# Mutating a minibinder against a Tim44-like protein

The target is a Tim44-like domain-containing protein from Reticulomyxa filosa.

Target sequence: MQTEQSRAMDTLREVVDDFWTEDFLPEFQERIWPIICSAYLKDDIDYLSKICVGDALMFCRTMIDQRKQTNRQLSHQILWYDAVELVDTKLSKDRRPQLIVTASVHTVDCVYDRTTKEIVEGSESLIANNMFYLILEPNVDENYLKNTGHPWQIRTLQTSKQKQLV

Starting binder sequence: SMEEKEEALKERIVMLIPAINTGTTTKEEAEEEVAIIEEMTGEVNEDALEEFKKEVEEIKDLGPEEYHQKLIVALIYLLIKLY

Predicted complex (target, then binder):
């Protein structure tokens, strides 16, 4: 009997030619994830709006709007990327193939006032481990690929931050 | 309808996670929202409720910072199950 993960993988391969986890993870980790992560830290809503739909778009807008309301700017400084993991592959109710991915990044744990550039939270010597939970759906439309540079649409994006005490 | 209930549940979860992330929600306020989310989840998906309750029980006695961090993870997994 075929599992849901196996059926999701088969469906995914029908949409994305030659999809293999072994090819996906390095390309996502090395090229695509840094683009997404940088856009999120920089409040790049123009780019995020192109790749995020549904709950992911709502989350990004909520976080960016909150930072605007409080006049806050996250540090953009990325210290290192941790391994990206494919947690699961499943089919949505509408039978869209979905990749459930976790991606972590260590950043400077520092928030600035957007106007004065003074530190209002954290410090430039503190490190945070930012864990992101993503549900990715393939989008192979030629216009989408041209406008975003990759075939991965984000249906869900959520994040958790863990401070590291030094 | 069941569709309306599920959509309302998803919407409440999606709003709670950023409230926790922005530091605008106390542990006590989050616990109140969790109780509402559990009730709403029980109306639409008993298997998801059982899993969520187990995760919440495991974290309930943690201090606020650790509680919030782990609750966000639990909420994310619940949201994923509802898709």
């Amino acid at each position: 009997m075929q599992t849901e993960q196996s059926r999701a993988m088969d469906t995914l391969r029908e949409v994305v030619d030659d999809f293999w986890t072994e090819d996906f993870l390095p390309e996502f980790q090395e090229r695509i994830w840094p683009i997404i992560c940088s856009a999120y830290l920089k409040d790049d809503i123009d780019y995020l709006s192109k790749i995020c739909v549904g709950d992911a778009l709502m989350f990004c807008r909520t976080m960016i709007d909150q930072r605007k309301q409080t006049n806050r700017q996250l540090s953009h400084q990325i210290l290192w990327y941790d391994a990206v993991e494919l947690v699961d592959t499943k089919l949505s109710k509408d039978r869209r193939p979905q990749l459930i991915v976790t991606a972590s990044v260590h950043t400077v744990d520092c928030v600035y006032d957007r106007t004065t550039k003074e530190i209002v939270e954290g410090s430039e010597s503190l490190i945070a481990n930012n864990m992101f939970y993503l549900i990715l759906e393939p989008n192979v439309d030629e216009n989408y690929l041209k406008n975003t540079g990759h075939p991965w649409q984000i249906r869900t994006l959520q994040t958790s931050k863990q401070k590291q005490l030094v | 309808s069941m569709e309306e209930k599920e959509e309302a549940l998803k919407e409440r979860i999606v709003m709670l996670i950023p409230a926790i992330n922005t530091g605008t929600t106390t542990k006590e306020e989050a616990e109140e929202e969790v109780a509402i989310i559990e009730e709403m989840t029980g109306e639409v998906n008993e298997d998801a409720l059982e899993e969520f309750k187990k995760e919440v029980e495991e974290i309930k006695d943690l201090g606020p910072e650790e509680y919030h961090q782990k609750l966000i993870v639990a909420l994310i997994y619940l949201l994923i199950k509802l898709y």

Every structure and binding outcome here comes from computation, not from measurement.

## Q69T

Q69T, in binder helix 4, makes no appreciable difference to predicted binding. Glutamine rests against target Q162, whereas the shorter threonine only grazes S160, K161 and Q162. The fuller contact seems dispensable, and the starting design remains the baseline.

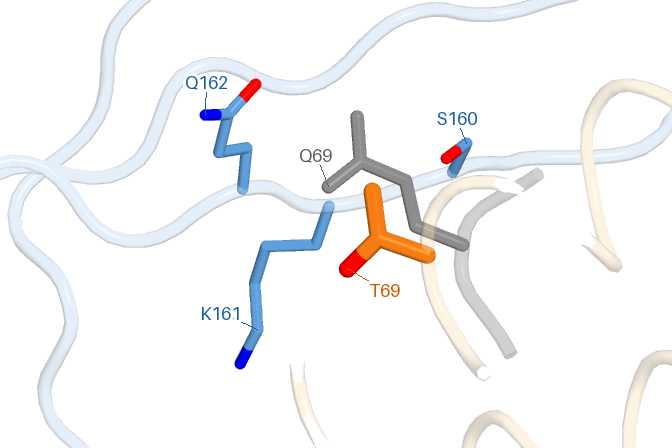
Q69T with target S160, K161 and Q162, showing the old side chain in gray, the new in orange and target residues in blue. These views use one predicted model apiece and draw its polar contacts as dashes; the description keeps to bonds found in a majority of the models.

## L79F

The L79F variant performs much like the baseline in silico. This helix 4 leucine skims target D55, T156 and Q158. Phenylalanine settles against T156 and binder I72 gains contact with target S160, but binder Y83 loses its hydrogen bond to D55. These changes may cancel, and leucine stays.

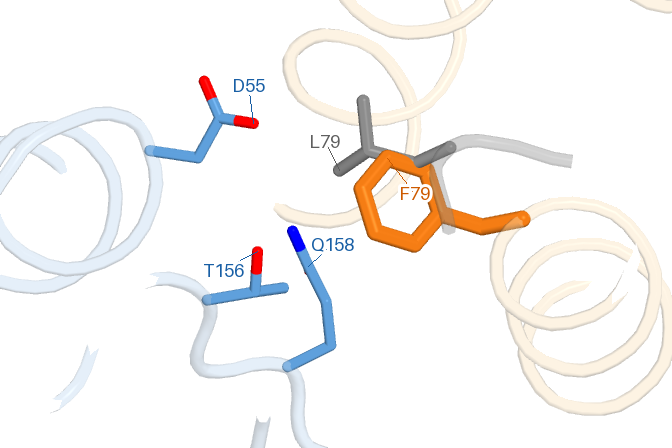
L79F beside target D55, T156 and Q158.

## I20L and I80L

Together, I20L and I80L make a far better predicted binder. Position 20, in helix 1, has no consistent target contact with either side chain. In helix 4, I80 lies against target I100 and I135, while L80 meets Y133 and I135. Binder I72 and L79 also gain contacts with target S160 and Q158, respectively, and the backbone of binder Y83 hydrogen-bonds to target K90.

Leucine branches farther from the backbone than isoleucine and generally suits helices better, so it may improve both the fit and the binder's own fold. Neither mutation can be credited separately, and both enter the baseline.

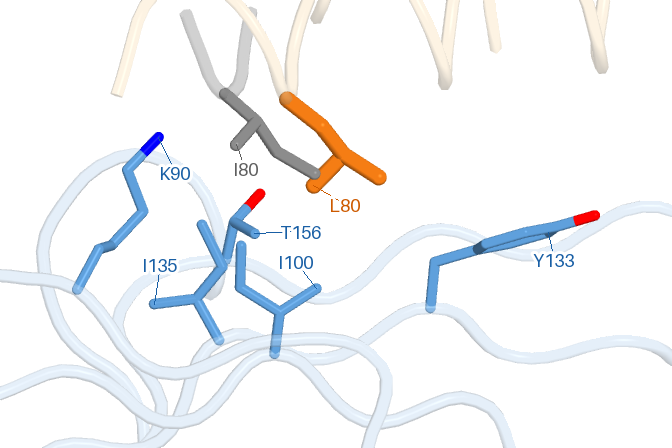
I80L with target K90, I100, Y133, I135 and T156.

## T24S

Predicted binding is essentially unchanged by T24S. This loop threonine only brushes target Q66, and serine, a methyl group smaller, makes no lasting contact. There is apparently little to lose here, and T24 stays.

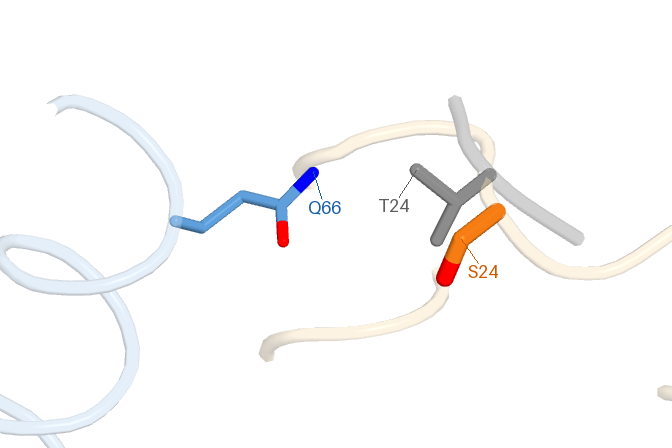
T24S near target Q66.

## I72F

I72F is expected to hurt badly. Isoleucine in helix 4 sits against target S160, but with phenylalanine the complex cannot be modelled reliably. The rigid ring may be too bulky, although there are no trustworthy contacts to confirm this. The mutation is dropped.

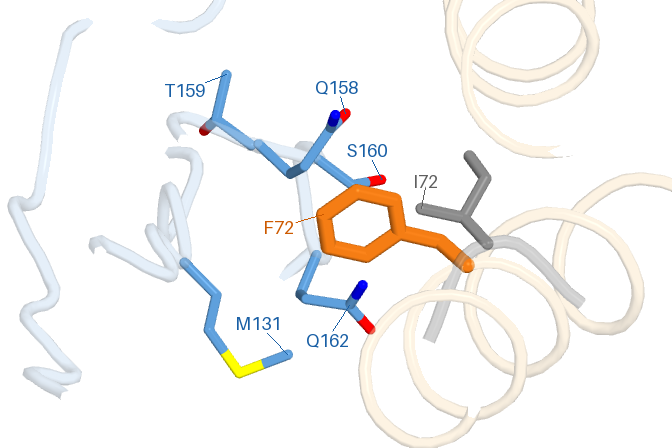
I72F with target M131, Q158, T159, S160 and Q162.

## V14K and L79F

The variant combining V14K and L79F underperforms severely in silico. In helix 1, V14 contacts target D55 and M58; lysine forms a salt bridge with D55 but gives up M58. At binder position 79, contact with target Q158 gives way to a faint touch on I135.

The whole binder shifts. Its E11 approaches the like-charged target D55, its E6 loses a salt bridge to K93, and its P18 and I76 leave T62 and Q158, respectively. Binder Y83 gains contact with K90 and a hydrogen bond to Q98, evidently too little to compensate. L79F was neutral on an earlier baseline, which casts suspicion on lysine without proving it responsible. Neither mutation is kept.

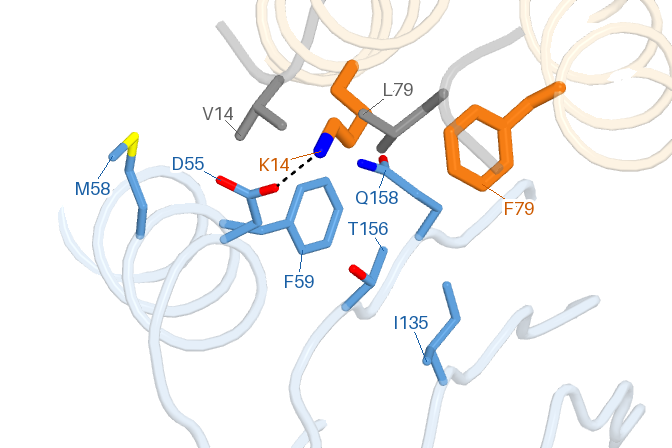
V14K and L79F with target D55, M58, F59, I135, T156 and Q158.

## I72V

I72V gives a poorer predicted binder and is discarded. Valine is a carbon shorter than isoleucine, yet both rest against target S160, so the contacts do not explain the loss.

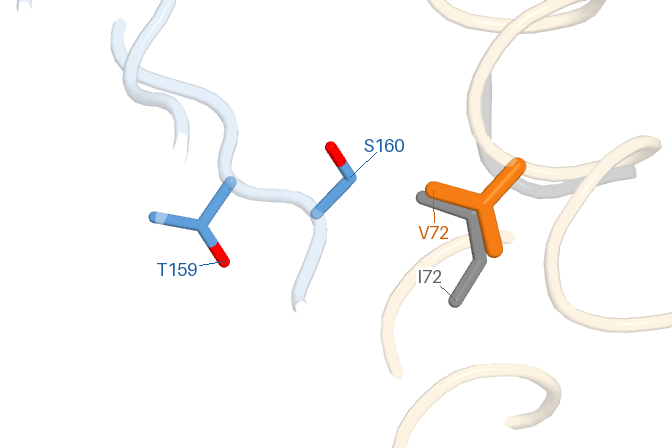
I72V beside target T159 and S160.

## E65Q

In silico, E65Q neither helps nor hurts. The helix 4 glutamate forms a salt bridge with target K163, which neutral glutamine only grazes. Exposed ion pairs often contribute little because water competes for both charges, and that may apply here. The baseline keeps E65.

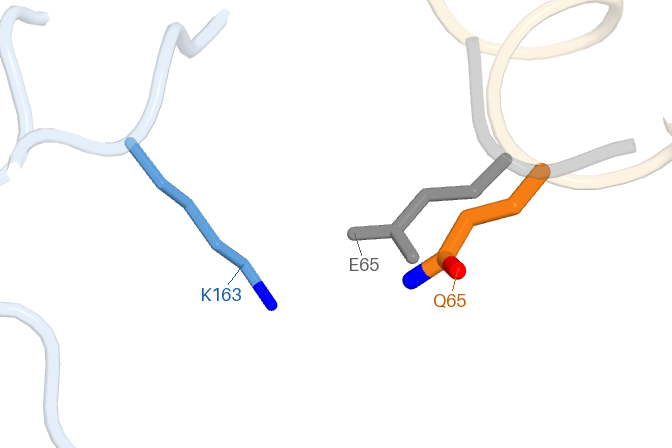
E65Q with target K163.

## V73M

V73M is expected to hurt. Valine, in helix 4, lightly touches target Y133 and S160. The longer methionine reaches Y133 properly, but binder Y77 loses its contact with that ring. Methionine may be displacing a more useful neighbor, so V73 is retained.

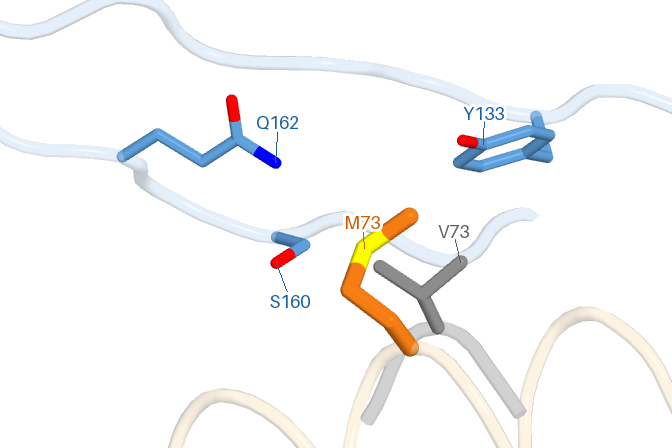
V73M with target Y133, S160 and Q162.

## N21H

With N21H, the binder outperforms the baseline by a wide margin in silico. The helix 1 asparagine contacts target M63 and hydrogen-bonds to the backbone of T159. Histidine preserves both interactions and also nestles against F59 and T159, although binder I72 loosens from target S160.

The imidazole ring plausibly suits this spot because it offers a flat face to the hydrophobic residues of the target helix while still hydrogen-bonding to the strand. H21 joins the baseline.

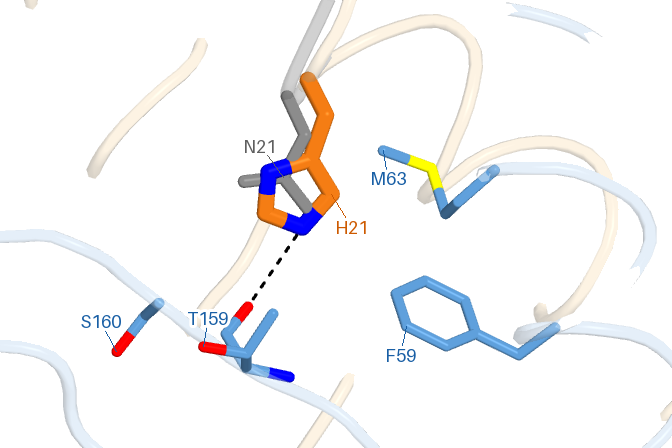
N21H among target F59, M63, T159 and S160.

## E28K

Reversing a charge with E28K leaves predicted binding about where it was. Neither side chain at this helix 2 position engages the target consistently, which probably explains the indifference. The mutation is not adopted.

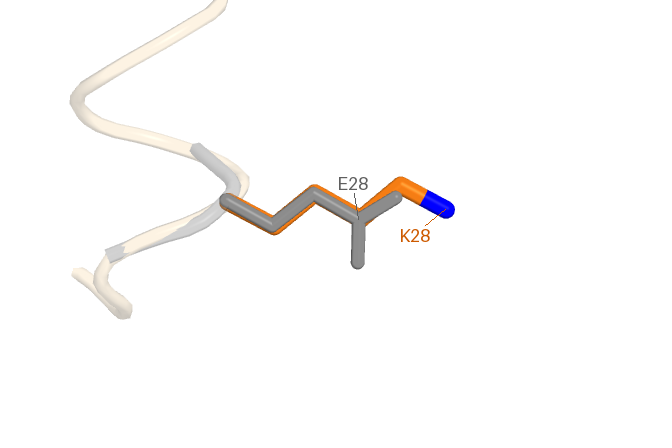
E28K, with no target residue close enough to draw.

## P18V

P18V produces a better predicted binder. Proline and valine both contact target F59, T62 and M63, but binder V14 now reaches F59 too. Proline lacks the amide hydrogen needed for regular helical hydrogen bonding, so valine may let helix 1 sit more snugly while keeping this position nonpolar. V18 is carried forward.

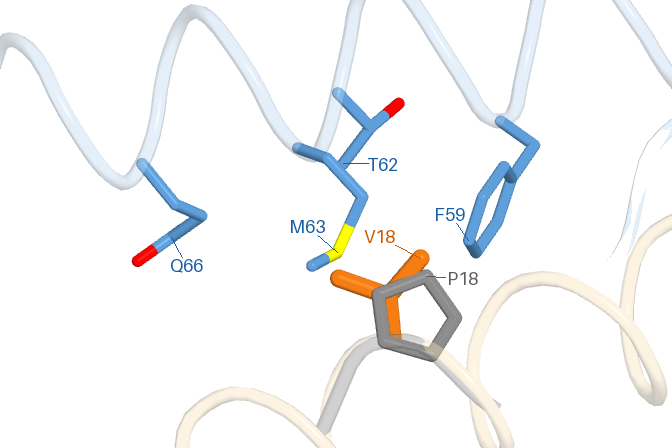
P18V facing target F59, T62, M63 and Q66.

## L79S

The L79S variant is on a par with the baseline in silico. Leucine leans on target Q158, while the small, polar serine makes no persistent contact. As with L79F alone, the result suggests that position 79 contributes little. Leucine remains.

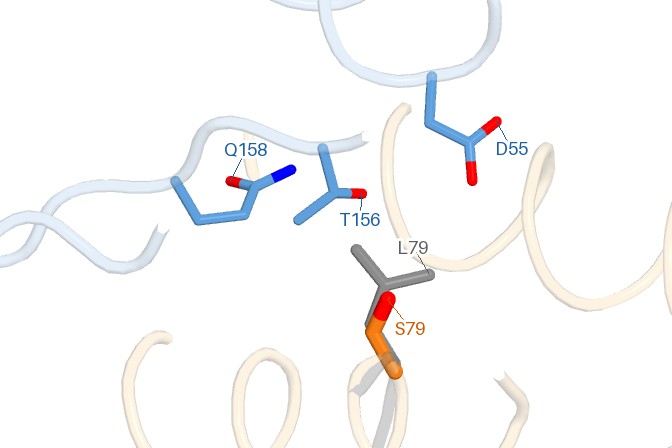
L79S near target D55, T156 and Q158.

## I72N

I72N is expected to have little net effect. In this baseline, isoleucine only skims target T159 and S160. Asparagine adds a hydrogen bond to the T159 backbone, while binder Y83 loses its snug fit against target T156, perhaps an even trade. Position 72 thus tolerates a polar residue of similar size, though the phenylalanine and valine variants predate H21 and V18. I72 stays.

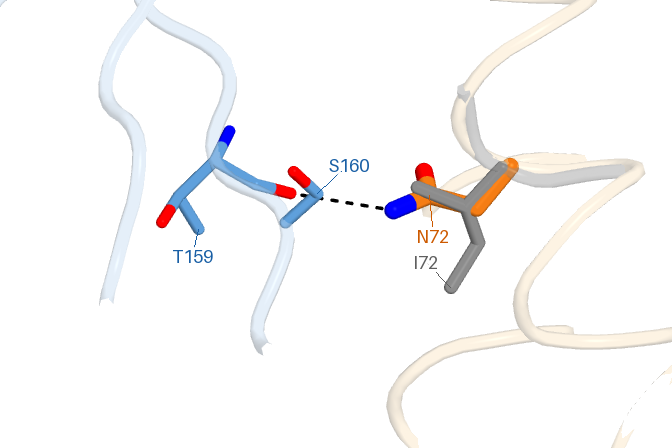
I72N beside target T159 and S160.

## V18T and I76S

Combining V18T and I76S yields a far poorer predicted binder. Threonine resembles valine in shape but carries a hydroxyl, and it retains target T62 while losing F59 and M63. In helix 4, serine keeps target Y133 but cannot match isoleucine's reach to Q158. Binder E11 and V14 also part from target M58 and F59, respectively.

Binder I72, L79 and L80 gain contacts with target S160, T156 and I100, respectively, without rescuing the variant. Loss of nonpolar surface is a likely cause, but the two mutations' effects cannot be separated. Both are rejected.

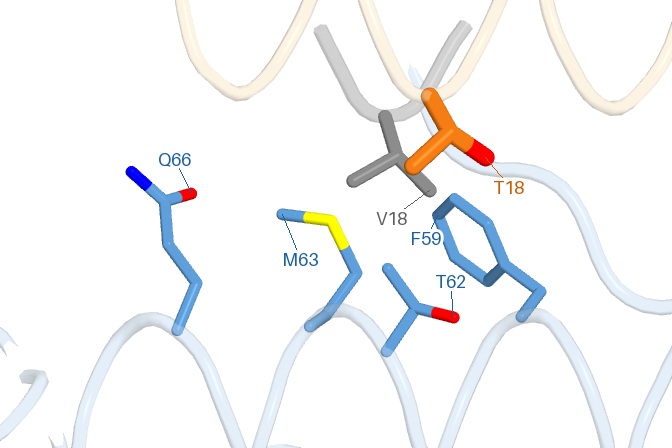
V18T facing target F59, T62, M63 and Q66.

## The final design

The best design carries P18V, I20L, N21H and I80L. It is a far better predicted binder than the start, and its interface is modelled with confidence.

Final binder sequence: SMEEKEEALKERIVMLIVALHTGTTTKEEAEEEVAIIEEMTGEVNEDALEEFKKEVEEIKDLGPEEYHQKLIVALIYLLLKLY

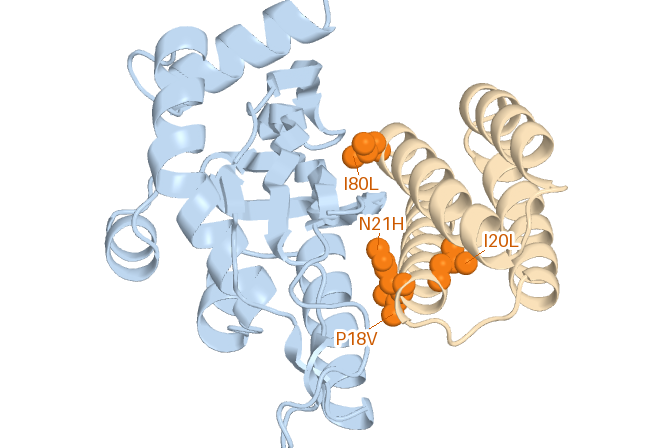
The final complex, with the target in pale blue, the binder in pale orange and side chains that differ from the start as orange spheres.

## What this target wants from a binder

The predictions favor compact nonpolar side chains at binder positions 14 and 18, covering the target helix around M58, F59, T62 and M63. At 21 they favor histidine, which links that patch to the T159 backbone. Binder I17 and T22 extend the contact to target Q158 and Q66, respectively.

On the target strands, the favored design places hydrophobic I76, Y77 and L80 around Y133, with I76 also reaching Q158 and L80 reaching I135. Leucine at 80 is supported only together with leucine at 20. Binder Y83 hydrogen-bonds to target D55, T156 and K90, though its importance is untested.

Binder positions 24, 28, 65, 69 and 79 tolerate the single changes tried. The predictions argue against phenylalanine or valine at 72, methionine at 73 and, from paired mutations only, lysine at 14 or small polar residues at 18 and 76. An added contact or salt bridge is not enough in these models when the surrounding fit suffers.